Step notes on a minibinder for a bacterial CoA-binding domain-containing protein

Target, a CoA-binding domain-containing protein from Bacteria: MPATPQGQFIDDIAGLRRVLQQTRSIAVVGLSANWNRPSYFAAKYMQTRGYRIIPVNPAYEEVLGEKCYPSLRAIPEPVDMVDVFRRPEEVPAIVDDAIAIGARTLWLQLGVIHPEAAAKAQAGGLDVVMDRCVKIEFARLFGGLNWVGVNTGVISAKRAGRSLPRPGA
Starting binder, 81 residues: SRRERLRRQMIEILKELERLEEEQYEADLEFEDLNLGFDYGDEDDDENVEKYKEYFKQFIKIEREMEELAREYRRLKRELQ

Everything below is computed, not measured: the structures are predicted, and the effect of each sequence change is inferred from how confident a structure prediction model is in the interface.

Step 1. Summary for D39T with Y73S: a predicted setback. D39 sits in the binder's loop, where its acid forms a salt bridge with the target's R37, hydrogen-bonds to S39 and touches P38. T39 has none of this and only grazes F85, L110, G111 and V112. On helix 2, Y73 rests against the target's V148, and S73 hardly reaches it. A likely reason is the loss of a negative charge beside R37, though the smaller residue at 73 may share the blame. The starting design remains the best so far.

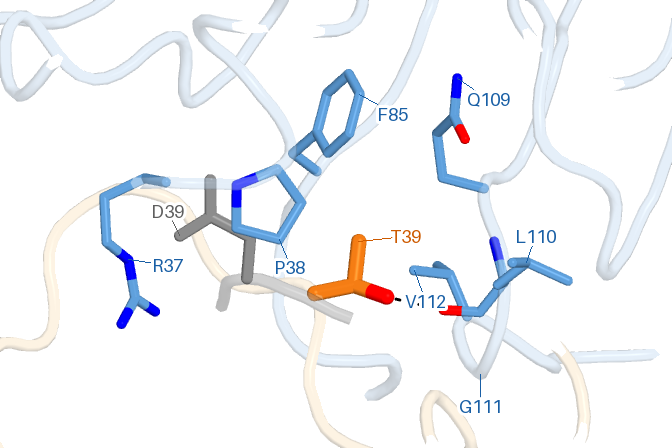
Close-up of D39T, with the old side chain in gray, the new one in orange and target residues R37, P38, F85, Q109, L110, G111 and V112 in blue. Dashes in these pictures mark polar contacts in a single prediction; only those that persist from model to model count as bonds in the text.

Step 2. With D44K and R74H, the hold of the binder on the target is predicted to tighten. D44 lies in a very acidic stretch of the binder's loop and has no steady target contact, and neither does K44. On helix 2, R74 hydrogen-bonds to the backbone of the target's W147, and H74 keeps that bond. The contacts therefore don't explain the gain. Perhaps the lysine eases the crowding of negative charge within the binder, but the two mutations are not tested apart. Both are carried forward in the new best design.

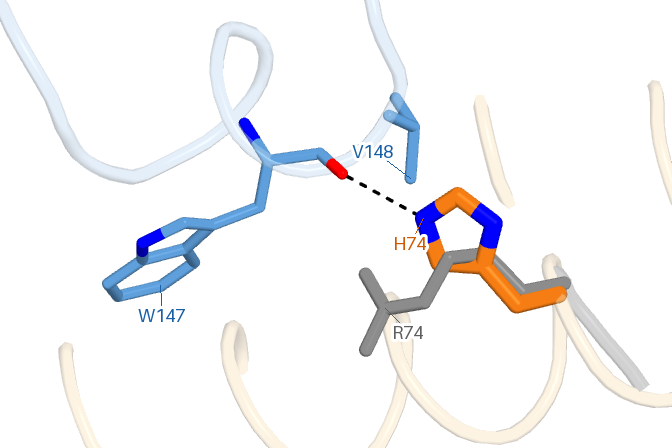
Close-up of R74H, with target residues W147 and V148.

Step 3. Tried F31H with F38L: binding to the target drops, per model. F31, on helix 1, lies against the target's P38, L110 and I136. H31 loses P38 and has only faint contact with the other two. In the loop, L38 still sits on G111, as F38 does. Nearby, F56 loses its contact with R37, while Y52 gains F41. One plausible reason is that histidine, being more polar, suits this greasy patch less well than phenylalanine. The best design so far is still the one from step 2.

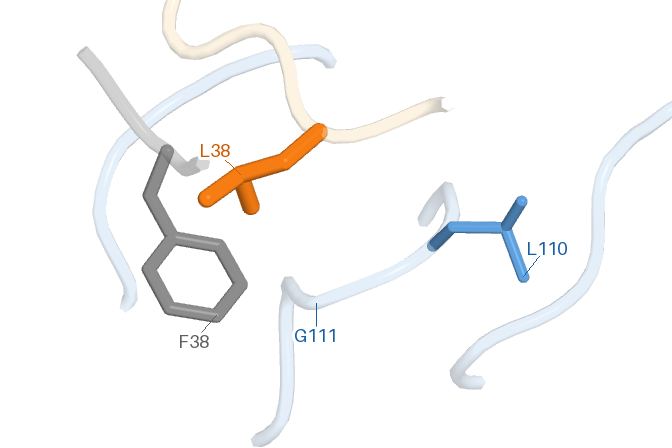
Close-up of F38L, with the old binder laid onto the new pose and target residues L110 and G111.

Step 4. Summary for Y40F with V49A: a predicted setback. Y40, in the loop, lightly touches the target's R37, F85 and R86. F40 actually makes fuller contact with R86 and R87. At the start of helix 2, V49 brushes N36 and R37, and the smaller A49 reaches neither. K53 also loses W35, and E32 loses I136. The lost valine bulk may matter, but with two mutations together the cause stays open. Neither is kept.

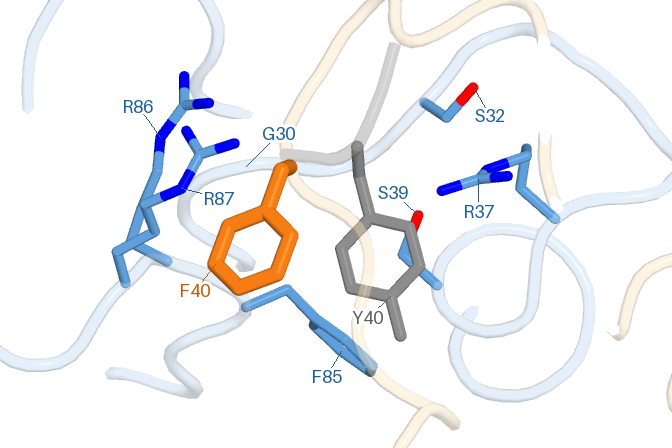
Close-up of Y40F, with target residues G30, S32, R37, S39, F85, R86 and R87.

Step 5. With E43M, the hold of the binder on the target is predicted to loosen a great deal. E43 is a loop residue that only just meets the target's R37, and M43 meets it just as lightly. The one other recorded change is that E32 loses I136. Direct contacts therefore say little about so large a drop. A possible reason is charge: R37 and R87 make this part of the target positive, and methionine offers nothing to balance that. The best design keeps E43.

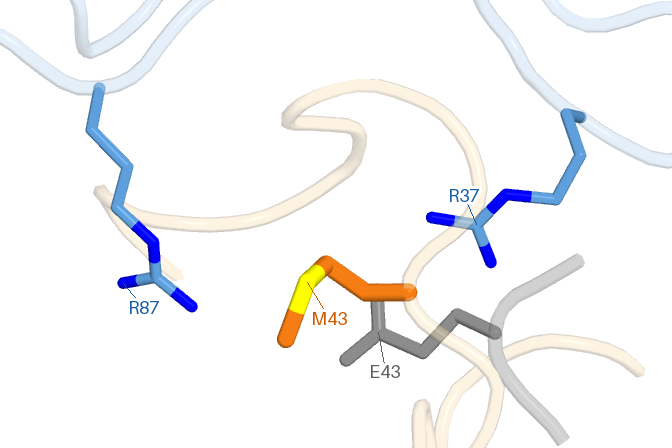
Close-up of E43M, with target residues R37 and R87.

Step 6. Tried F59L with E67D: binding to the target drops sharply, per model. F59, on helix 2, packs against the target's F41, Y45, K135 and A139. L59 keeps only weak contact with F41 and K135. One turn or so further on, D67 holds the same partners as E67, a salt bridge with R49 and contact with W147. Elsewhere, D28 loses its salt bridge with R140, and E63 and M66 both come away from W147. The smaller side chain at 59 probably leaves space unfilled, although E67D can't be ruled out. The best design is unchanged.

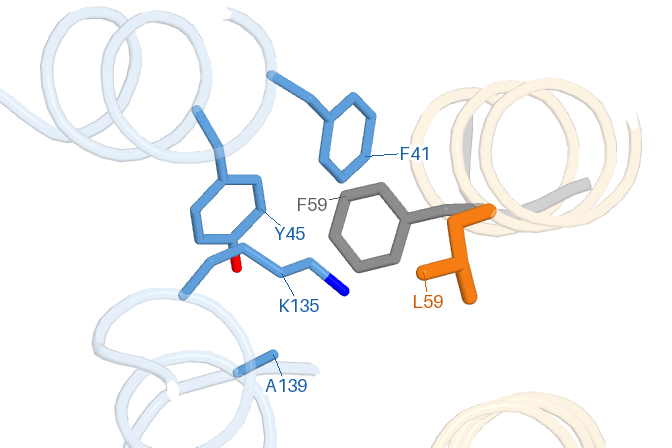
Close-up of F59L, with target residues F41, Y45, K135 and A139.

Step 7. Summary for L17H with M66A: a large predicted setback. On helix 1, L17 packs against the target's L145 and V148. H17 stays near both, adds W147 and hydrogen-bonds to the backbone of L145. On helix 2, M66 covers G144 and W147, whereas A66 sits on L145 and bonds to W147 through its own backbone. E21 loses its hydrogen bond to the backbone of L145. New contacts do not rescue the design, perhaps because two greasy side chains have been given up at a largely greasy surface. Both original residues stay.

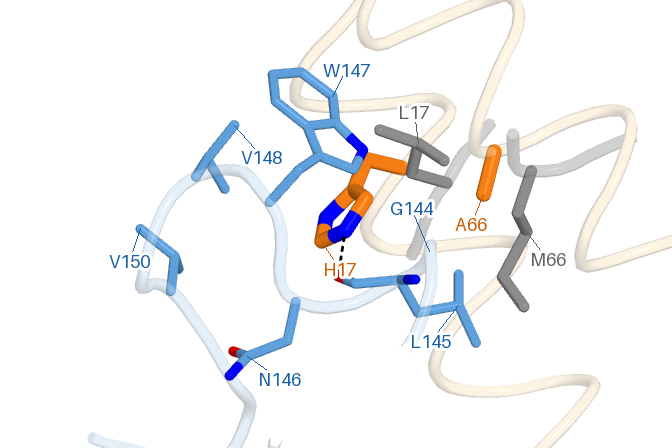
Close-up of L17H and M66A, with target residues G144, L145, N146, W147, V148 and V150.

Step 8. With D46Q and F59Y, the hold of the binder on the target is predicted to loosen a great deal. In the best design so far, the loop's D46 forms a salt bridge with the target's R37, and F59 packs on F41, Y45, K135 and A139. The model gives no placement of the altered binder that can be trusted, so the new contacts of Q46 and Y59 are unknown. Glutamine carries no charge to pair with R37, which may contribute, but the effects of the two mutations can't be separated. The best design stands.

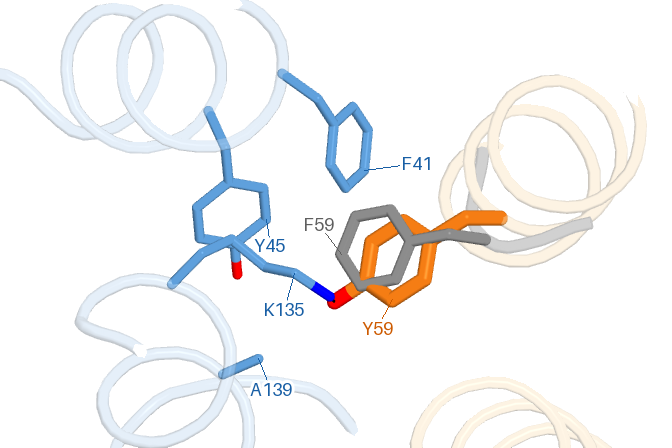
Close-up of F59Y, with target residues F41, Y45, K135 and A139.

Step 9. Tried Y52V: binding to the target drops, per model. Y52, on helix 2, lies against the target's P38. V52 still touches P38, but F31 on helix 1 loses its own contact with that proline. Valine is smaller and has no aromatic ring, so it probably covers the proline less well. Y52 is retained.

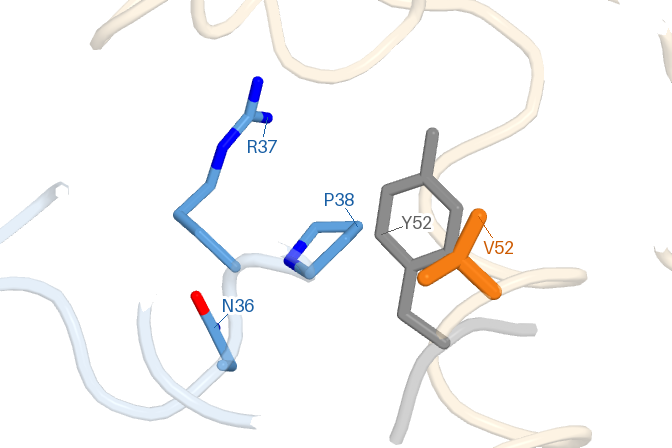
Close-up of Y52V, with target residues N36, R37 and P38.

Step 10. Summary for Y52I: a predicted setback. The same tyrosine is replaced by a slightly larger aliphatic residue, and I52 again keeps P38. This time the losses are elsewhere: E21 leaves the target's G144, and D42 no longer hydrogen-bonds to Y60. As with valine, the missing aromatic ring is a reasonable suspect. The best design is still that of step 2.

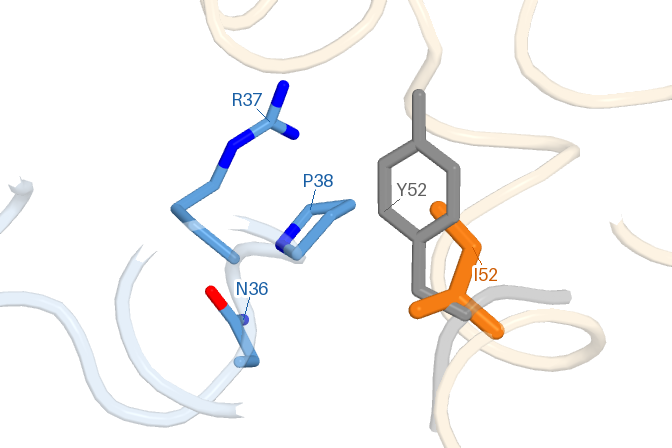
Close-up of Y52I, with target residues N36, R37 and P38.

Step 11. With D28Q, the hold of the binder on the target is predicted to loosen a great deal. D28, on helix 1, touches the target's I136 and forms a salt bridge with R140. No trustworthy pose is predicted for Q28, so its contacts can't be read. Glutamine is polar but uncharged and can't replace the salt bridge, which is the likeliest reason. D28 stays.

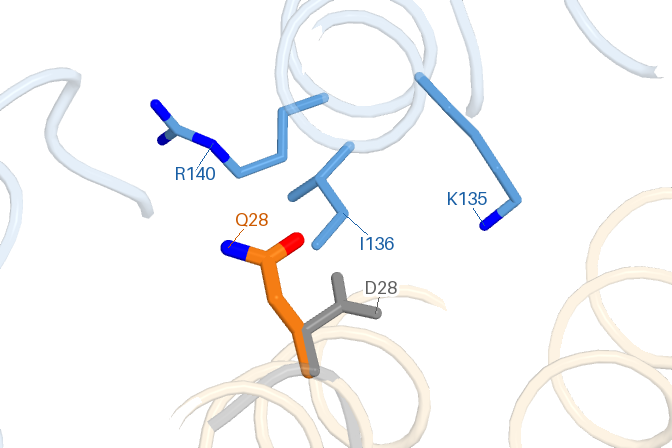
Close-up of D28Q, with target residues K135, I136 and R140.

Step 12. Tried A70M: binding to the target drops sharply, per model. A70, on helix 2, sits directly on the target's W147. M70 keeps that contact and adds V148, yet E21 loses G144 and its hydrogen bond to the backbone of L145, and E63 loses W147. The longer side chain may be too bulky here and disturb its neighbors. A70 is kept.

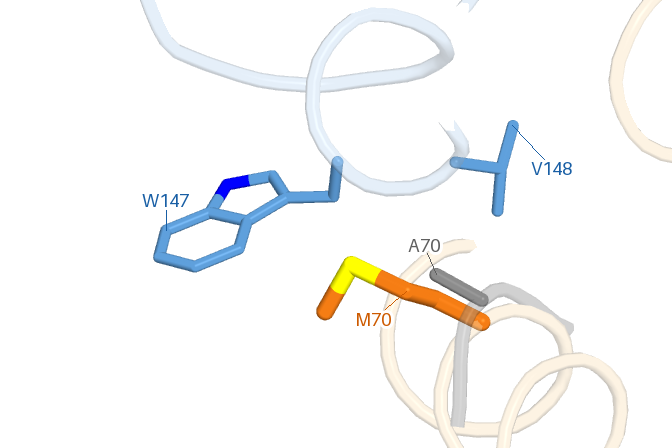
Close-up of A70M, with target residues W147 and V148.

Step 13. Summary for F56Y: a predicted setback. F56, on helix 2, packs on the target's N36, R37, P38 and F41. Y56 keeps N36 and F41 and gains a hydrogen bond to the backbone of R37, but loses P38. On helix 1, D28 drops its salt bridge with R140 and F31 drops L110. The added hydroxyl probably fits less comfortably in a spot that phenylalanine fills well. The best design keeps F56.

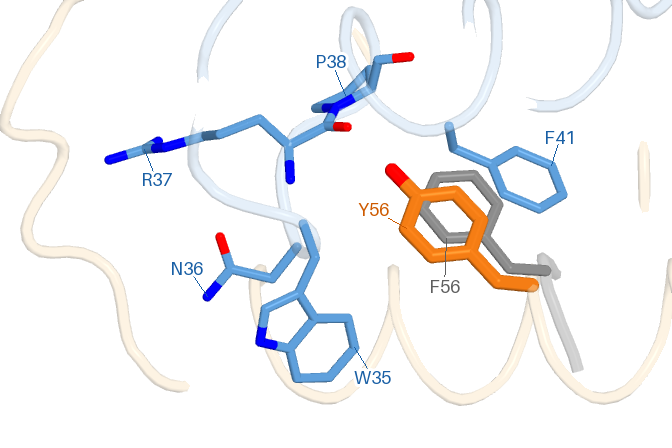
Close-up of F56Y, with target residues W35, N36, R37, P38 and F41.

Step 14. With A70F, the hold of the binder on the target is predicted to loosen a great deal. F70 touches the target's W147, as A70 does, and reaches V148 too. E32 gains K158, but F31 loses P38 and F59 loses F41. Again, the likely problem is size: a large ring where the best design has a single methyl group. A70 remains.

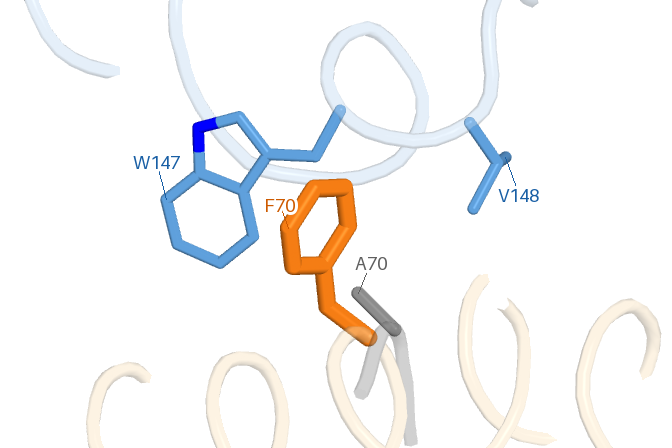
Close-up of A70F, with target residues W147 and V148.

Step 15. Tried E63D: binding to the target drops, per model. E63, on helix 2, hydrogen-bonds to the target's Y45, forms a salt bridge with R49 and touches W147. D63 holds on to R49 alone. The charge is the same, so the shorter side chain probably accounts for the lost reach. E63 is not replaced.

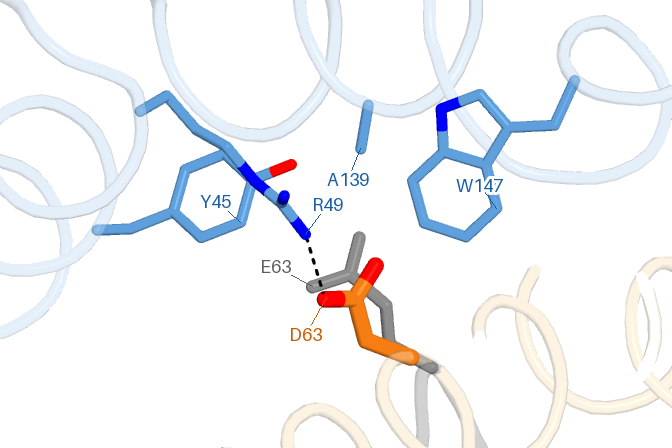
Close-up of E63D, with target residues Y45, R49, A139 and W147.

Step 16. Summary for E21I with Y25E: a predicted setback. On helix 1, E21 packs on the target's G144 and L145 and hydrogen-bonds to the backbone of L145. I21 keeps the packing but can't make the bond. One turn along, Y25 rests on R140, while E25 has no steady target contact. Either loss could be responsible. Both mutations are dropped.

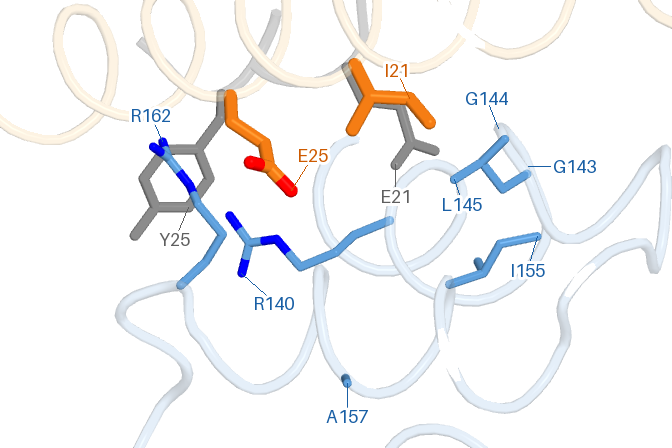
Close-up of E21I and Y25E, with target residues R140, G143, G144, L145, I155, A157 and R162.

Step 17. With E21K and F56Y, the hold of the binder on the target is predicted to loosen a great deal. K21 leaves G144 and L145 and hydrogen-bonds to the target's T152 instead. Y56 keeps only F41. D28 also loses its salt bridge with R140. F56Y alone is a plain setback in step 13, so E21K may add to the harm, perhaps by reversing the charge at 21. The best design is still that of step 2.

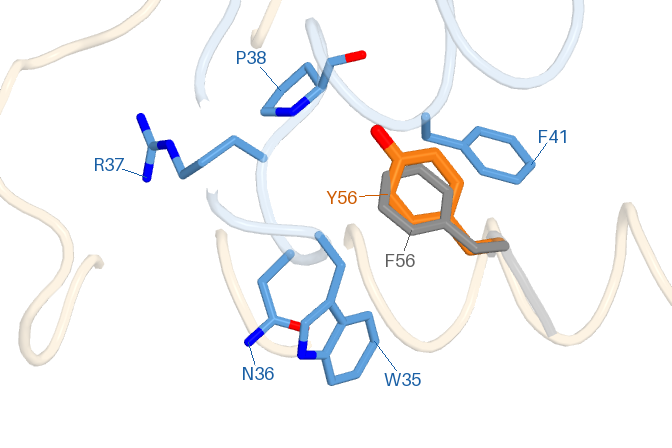
Close-up of F56Y, with target residues W35, N36, R37, P38 and F41.

Step 18. Tried F59D: binding to the target rises, per model. F59 packs on the target's F41, Y45, K135 and A139. D59 gives up Y45 and A139 but keeps F41 and forms a salt bridge with K135. Y55 trades its hydrogen bond with K135 for contact with F41. The new charge pair is the probable reason, and neither leucine nor tyrosine could supply it. F59D joins the best design.

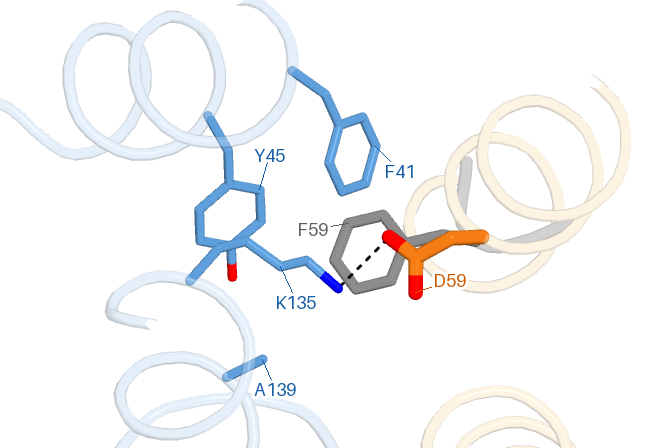
Close-up of F59D, with target residues F41, Y45, K135 and A139.

The overall best design is the one from step 18. It carries D44K, R74H and F59D, and is predicted to bind far better than the starting binder.

Final binder: SRRERLRRQMIEILKELERLEEEQYEADLEFEDLNLGFDYGDEKDDENVEKYKEYFKQDIKIEREMEELAREYHRLKRELQ

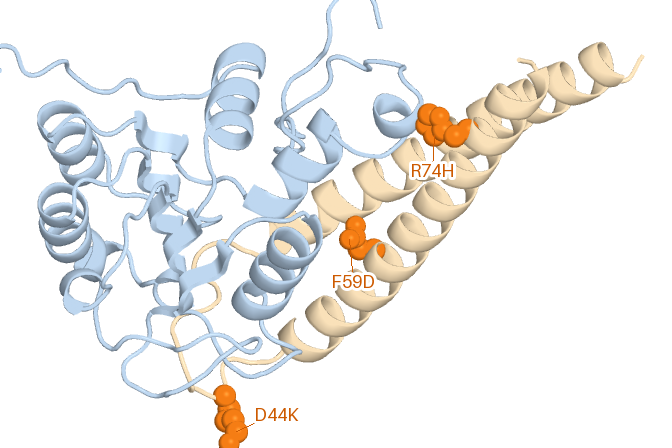
The whole final complex, with the target in pale blue, the binder in pale orange and the side chains that differ from the start as orange spheres.

What this target wants from a binder, as far as the predictions go, is acids facing its basic residues and greasy or aromatic side chains between them. D28 facing R140 and D59 facing K135 have the clearest support, since each was tested alone. D39 and D46, both facing R37, look useful too, but were changed only alongside other residues. At 63 the predictions favor glutamate, which is long enough to reach Y45 as well as R49. E43 also seems worth keeping, though its contacts don't show why.

Around P38 and F41, the predictions favor aromatic residues: tyrosine at 52 over valine or isoleucine, and phenylalanine at 56 over tyrosine. F31 probably belongs to this group. Near W147, position 70 should stay small, since both methionine and phenylalanine are predicted to cost a great deal. L17 and M66 appear to suit the neighboring greasy surface, and E21 the backbone of L145, but those changes were never isolated.

The main things to avoid are removing an acid that faces an arginine, shortening E63 and adding bulk at 70. A new contact is not enough by itself: several losing designs gained one. D44K and R74H are worth keeping as a pair, with the credit between them unsettled.